Q: The target is a PH domain-containing protein from Hyphomicrobiales: MDSISRYHLSAHEAGLWNVIDTTTGGPAEVEVDGKFMLLYKLPREEAEGWSRTLNAGLGAHRPSRAKP

The starting binder is a nanobody, numbered sequentially along its chain: EVQLAESGGGLVEPGGSLRLSCAASGRFSSIWLAGWGRQAPGKQRELVATIDSDGRTSYVDSVKGRFTISRDNAKNTVYLQMNSLKPEDTAVYYCNANYETPDGYPRASWGQGTQVTVSS

In silico complex, binder last:
Amino acid sequence: MDSISRYHLSAHEAGLWNVIDTTTGGPAEVEVDGKFMLLYKLPREEAEGWSRTLNAGLGAHRPSRAKP
Amino acid sequence: EVQLAESGGGLVEPGGSLRLSCAASGRFSSIWLAGWGRQAPGKQRELVATIDSDGRTSYVDSVKGRFTISRDNAKNTVYLQMNSLKPEDTAVYYCNANYETPDGYPRASWGQGTQVTVSS
Repeated sequence: MDSISRYHLSAHEAGLWNVIDTTTGGPAEVEVDGKFMLLYKLPREEAEGWSRTLNAGLGAHRPSRAKP
Repeated sequence: EVQLAESGGGLVEPGGSLRLSCAASGRFSSIWLAGWGRQAPGKQRELVATIDSDGRTSYVDSVKGRFTISRDNAKNTVYLQMNSLKPEDTAVYYCNANYETPDGYPRASWGQGTQVTVSS
């Protein structure tokens, strides 16, 4: 299906890609190893991986929690 | 910051056409993605069409073949040509832009919206 999904891939420039959260209209933000990052100007394979993961309901932005 | 001003909304009969315009102004180094979203009553806003800086376009299936997004970079203006309008296209239509500030930071903006009503 070639429809726009919630986490939409967008070509930027020079072979770089963005993942757009269509509900906010801007780059998606994720948490990796306790740090937040924008999915902005990524290598293509990385952006595709994030789009796939987020559309499956995984890897969402999350607040800090009490230690395990 | 970028300000977006939509125009061209209105009331139209099913099968009719409208052309939306969105003018961007303010401080930015580039607008790398522009688009149109819509929000019907009681629903989430959804992006329905996008155009990047290379002119590459994407559409949701429900509007593909009926809506055409275009941009005029010299005027910092984005257009949405809507043909073969259906009652289910009734919504407030919002312009969206993703841009870099002069300092190189990514930002996104939405306009105030323009009402499109398709009613028999």

A: All structures and binding outcomes here are computed, not measured.

Q: The binder's Pro106, in CDR3, rests against target Tyr40. Does Pro106→Glu sacrifice predicted binding strength?

A: Yes, and the starting design remains the current lead. No reliable pose emerges. Proline probably offers a firm, nonpolar surface for the tyrosine ring, which a flexible, charged glutamate cannot supply.

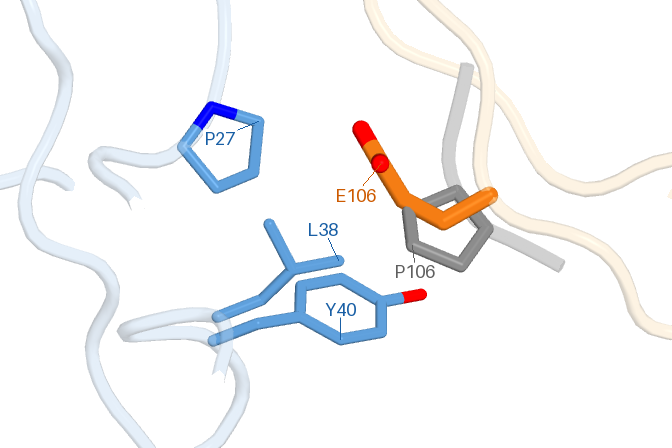
Pro106→Glu near target Pro27, Leu38 and Tyr40, with the old side chain gray, the new one orange and target residues blue. Here and below, any dashes link polar atoms that lie close in one sampled model; some don't hold up in repeat predictions, and the text doesn't count them.

Q: In the binder's CDR2, Asp52 grazes target Ala11 and Ser58 packs against target Ile4. What happens to affinity with Asp52→Leu + Ser58→Gln?

A: Predicted affinity falls, and the mutant has no dependable placement. Either larger side chain might crowd this edge, but their effects cannot be separated.

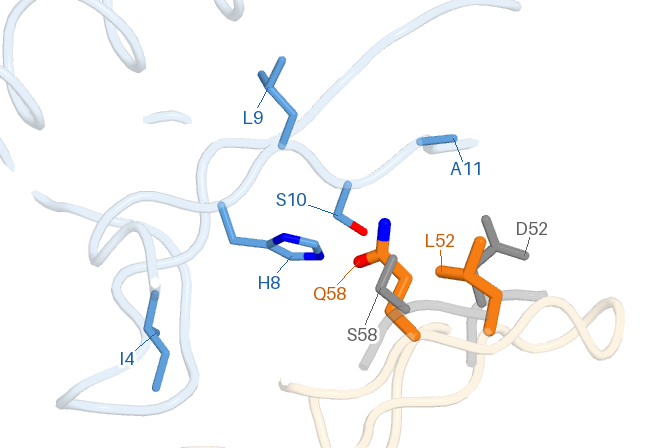
Asp52→Leu + Ser58→Gln beside target Ile4, His8, Ser10 and Ala11.

Q: Thr50, also in CDR2, only brushes target Ile4 and His8. Is the Thr50→Lys mutant worse at binding than the current lead?

A: Yes, it is predicted to be worse, with an uncertain pose. A long, charged lysine may not fit where a compact threonine does.

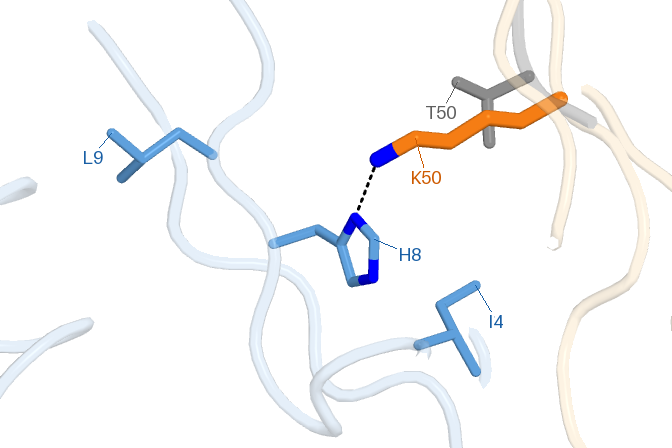
Thr50→Lys with target Ile4, His8 and Leu9.

Q: Glu100 in CDR3 packs against and hydrogen-bonds to target Tyr40, and forms a salt bridge with target Lys41. Does Glu100→Leu gain or lose affinity?

A: It loses heavily in the prediction and finds no convincing pose. Leucine can make neither polar interaction, so the carboxylate probably matters.

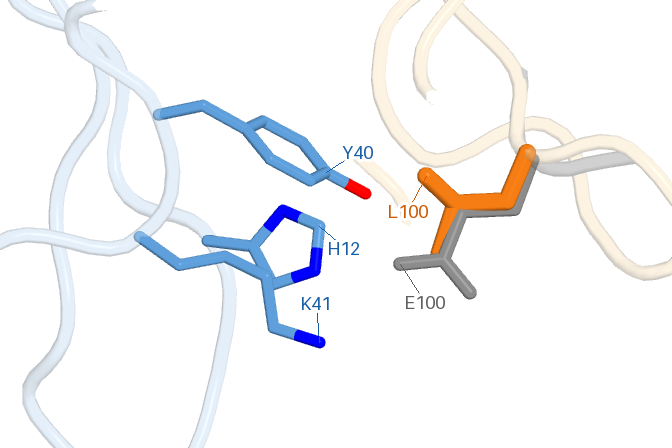
Glu100→Leu laid onto the earlier pose, near target His12, Tyr40 and Lys41.

Q: Asn96 in CDR3 lies against target Gly25 and hydrogen-bonds to its backbone. Does Asn96→Tyr sacrifice strength?

A: Yes, the predicted loss is large, and the pose becomes unreliable. Glycine allows a close approach to the backbone, which likely suits a small amide and leaves little room for a ring.

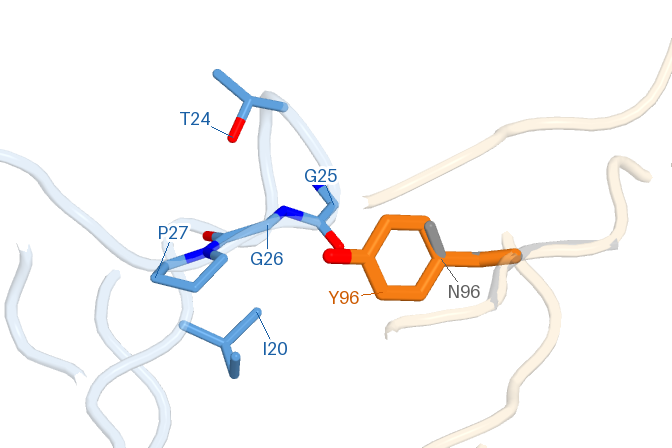
Asn96→Tyr laid onto the earlier pose, near target Ile20 and Thr24 through Pro27.

Q: Leu33 in CDR1 packs against target Ser10 and Ile20. What happens to affinity with Leu33→Phe?

A: Predicted affinity rises, and this mutant becomes the current lead. Phe33 keeps those contacts and reaches target His8, while binder Asp52 settles against target Ser10 and Ala11, hydrogen-bonding to the latter's backbone. The broad ring plausibly covers this strand surface more fully.

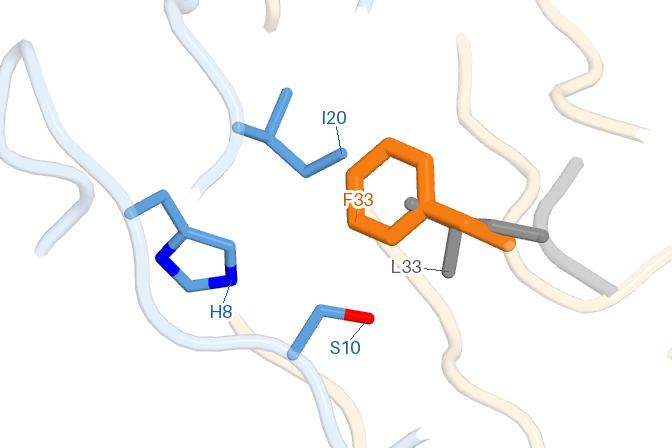
Leu33→Phe against target His8, Ser10 and Ile20.

Q: Trp32 in CDR1 spans target His12, Asn18, Ile20, Pro27 and Tyr40, while Glu100 engages target Tyr40 and Lys41. Is Trp32→Phe + Glu100→Asp worse than the current lead?

A: Yes, it is computed to be worse, so it is dropped. The pose shifts, with Phe32 touching only target Leu38 and Asp100 making no lasting contact. The smaller ring may fail to span tryptophan's patch, though neither change is isolated.

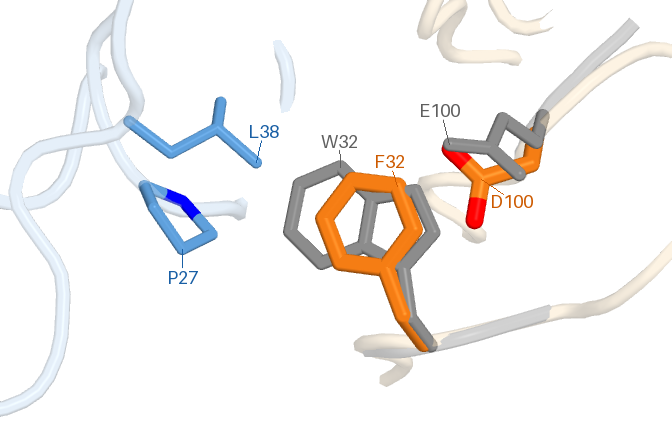
Trp32→Phe + Glu100→Asp near target Pro27 and Leu38, with the old binder laid onto the new pose.

Q: Phe33 covers target His8, Ser10 and Ile20. Does Phe33→Ile gain or lose affinity?

A: It loses a great deal of predicted affinity and has no trustworthy pose. Since leucine supports a pose here, hydrophobicity alone seems insufficient. Isoleucine branches next to the backbone, which may be the wrong shape.

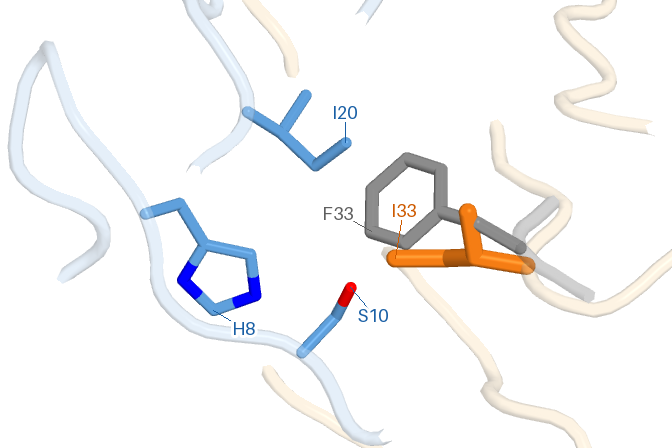
Phe33→Ile beside target His8, Ser10 and Ile20.

Q: Asp54 in CDR2 touches target Ala11, and Asn98 in CDR3 hydrogen-bonds to the backbone of target Gly25. Does Asp54→Gly + Asn98→Thr sacrifice strength?

A: Yes, the model predicts a severe loss. Gly54 has no stable contact, while Thr98 keeps the hydrogen bond and packs against target Ile20 and Pro27. Binder Trp32 loses those same partners, so threonine may displace it, although glycine could also loosen CDR2.

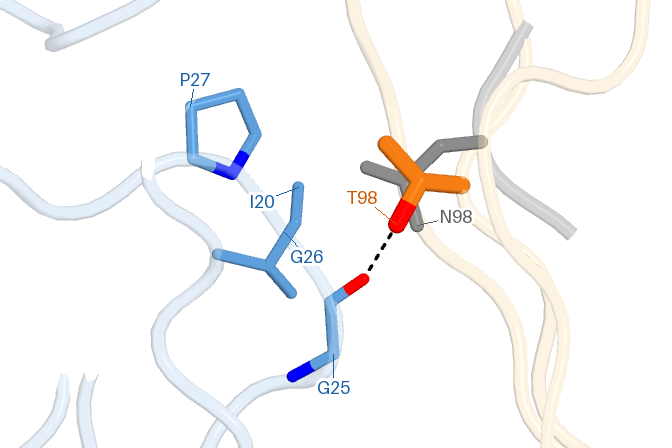
Asn98→Thr with target Ile20, Gly25, Gly26 and Pro27.

Q: Glu100 still engages target Tyr40 and Lys41, and Ala108 in CDR3 scarcely reaches target Gly25 and Gly26. What happens to affinity with Glu100→Asp + Ala108→Phe?

A: Modelled affinity rises, and both changes enter the current lead. Asp100 keeps the Tyr40 hydrogen bond without the salt bridge. Phe108 packs against the target's two glycines and its tail at Ala66, Lys67 and Pro68, with a backbone hydrogen bond to Lys67. Binder Arg107 also meets Lys67, and binder Thr50 packs against target Ile4. The added packing could explain the gain, but neither change appears alone.

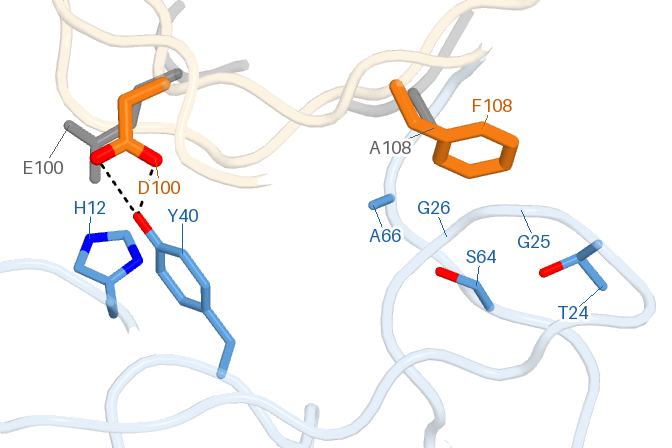
Glu100→Asp + Ala108→Phe with target His12, Gly25, Gly26, Tyr40 and Ala66.

Q: Phe33 now rests on target Ser10 and Ile20, and Arg107 on target Lys67. Is Phe33→Leu + Arg107→Gln worse than the current lead?

A: Yes, predicted binding is weaker. Both new residues keep the same partners, and although binder Thr50 leaves target Ile4, other contacts form, so the contacts give no clear explanation. The result fits the earlier preference for Phe33, but Gln107 may contribute.

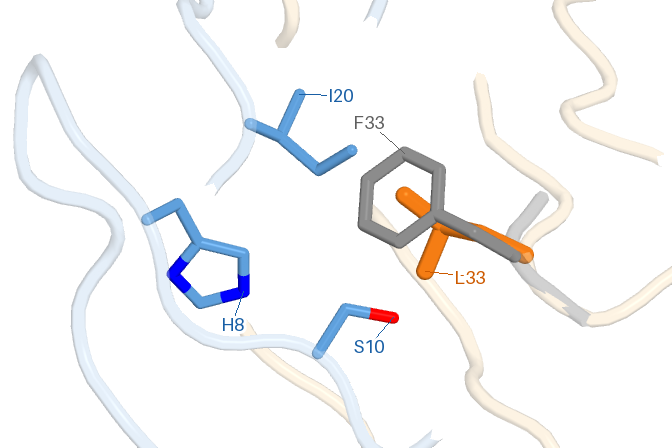
Phe33→Leu near target His8, Ser10 and Ile20.

Q: Asp100 hydrogen-bonds to target Tyr40. Does Asp100→Asn gain or lose affinity?

A: It is predicted to lose substantially, and no settled pose is found. Asparagine is nearly the same size but neutral. Together with the leucine result, this suggests the position needs a carboxylate, even without a salt bridge.

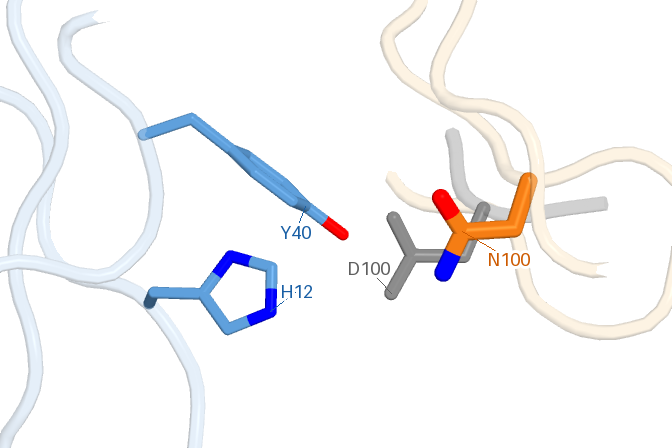
Asp100→Asn laid onto the earlier pose, near target His12 and Tyr40.

Q: In CDR2, Ser53 touches target His12, and Tyr59 makes a backbone hydrogen bond with target Asp2. Does Ser53→Tyr + Tyr59→Phe sacrifice strength?

A: No, predicted strength improves, making this the current lead. Tyr53 packs against target His12 and Glu13 and bonds backbone to backbone with target Ala11. Phe59 pairs with the backbone of target Ile4 as well as Asp2. CDR2 probably seats more snugly, though the credit cannot be divided. The gain comes despite binder Asp100 now lying near the like-charged target Glu13.

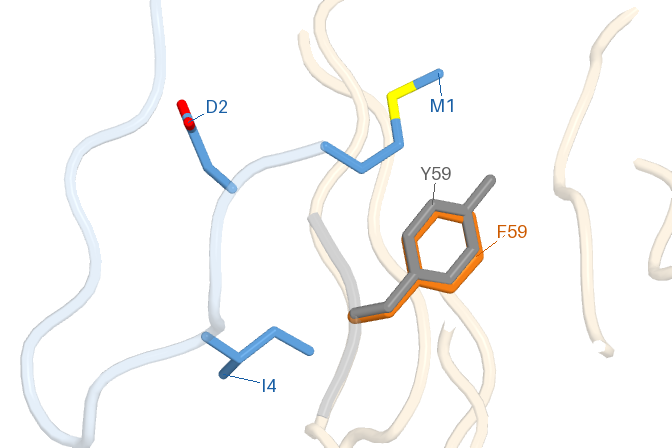
Tyr59→Phe alongside target Met1, Asp2 and Ile4.

Q: Ser30 in CDR1 just skims target Glu13, and Asn98 bonds to the backbone of target Gly25. What happens to affinity with Ser30→Asn + Asn98→Pro?

A: Computed affinity falls sharply. Asn30 stays peripheral, Pro98 makes no persistent contact, and binder Trp32 loses target Ile20. Proline is the likelier cause, since it cannot donate a hydrogen bond and restricts the backbone, but it is not isolated.

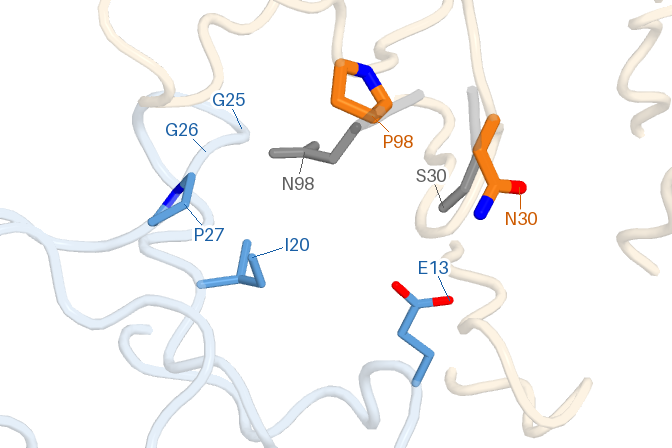
Ser30→Asn + Asn98→Pro near target Glu13, Ile20, Gly25 and Pro27.

Q: Arg107 lies against target Lys67. Is Arg107→Trp worse than the current lead?

A: Yes, it is expected to bind less well. Trp107 spreads over target Ala66, Lys67 and Pro68, but binder Phe108 loses its backbone bond to Lys67. The bulky ring may pull the tail out of register, so wider contact need not help.

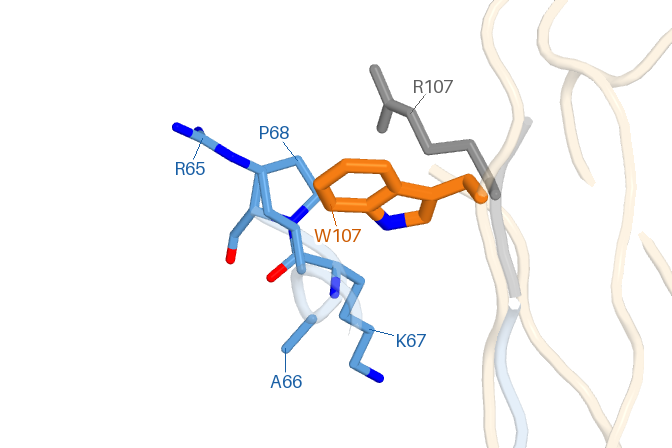
Arg107→Trp against target Arg65 through Pro68.

Q: Phe33 packs against target Ser10 and Ile20, and Phe59 pairs with the backbone of target Asp2 and Ile4. Does Phe33→Val + Phe59→Pro gain or lose affinity?

A: It loses markedly in the prediction. Val33 reaches only Ile20, and Pro59 no longer holds the target. Both could hurt, since valine branches like isoleucine, and proline lacks the amide hydrogen used in backbone pairing.

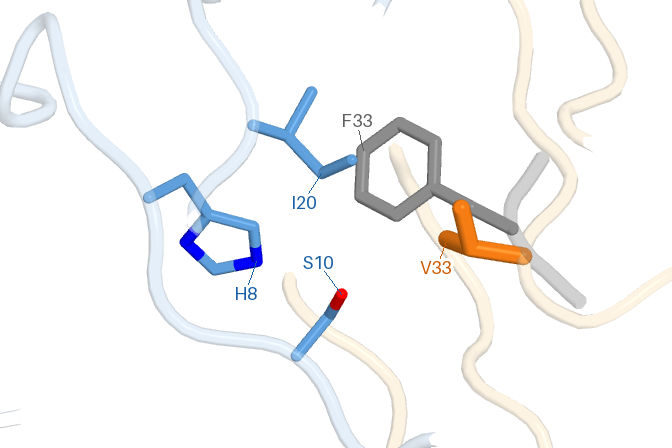
Phe33→Val near target His8, Ser10 and Ile20.

Q: Which design is best overall?

A: The one carrying Leu33→Phe + Ser53→Tyr + Tyr59→Phe + Glu100→Asp + Ala108→Phe. It is predicted to bind far better than the start, with a confidently modelled interface. Its sequence is: EVQLAESGGGLVEPGGSLRLSCAASGRFSSIWFAGWGRQAPGKQRELVATIDYDGRTSFVDSVKGRFTISRDNAKNTVYLQMNSLKPEDTAVYYCNANYDTPDGYPRFSWGQGTQVTVSS

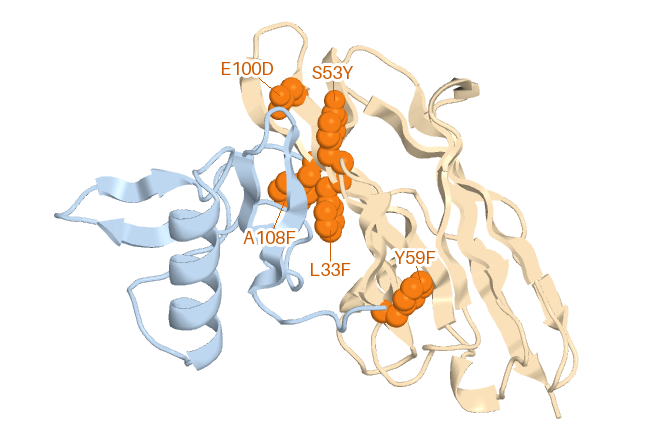
The final complex, with the target pale blue, the binder pale orange and side chains that differ from the start as orange spheres.

Q: What does this target want from a binder?

A: The predictions favor aromatic rings over its strand surface: binder Trp32 across the patch around target Ile20, and Phe33 on target Ser10 and Ile20. They also favor an acidic residue at binder position 100 and Pro106, both against target Tyr40, with the small amides of Asn96 and Asn98 bonding to the backbone of target Gly25.

At the edges, the favored design sets Tyr53 against target His12 and Glu13, pairs Phe59 with the target's N-terminal backbone, and places Phe108 between the target's glycine loop and tail. Support for these, as for Trp32 and Asn98, comes from paired changes.

In the binder, the predictions argue against early-branching side chains at 33, neutral ones at 100, lysine at 50, glutamate at 106 and bulky rings at 96 or 107. Proline at 59 or 98 also looks risky, since it removes hydrogen bonds to the target's backbone.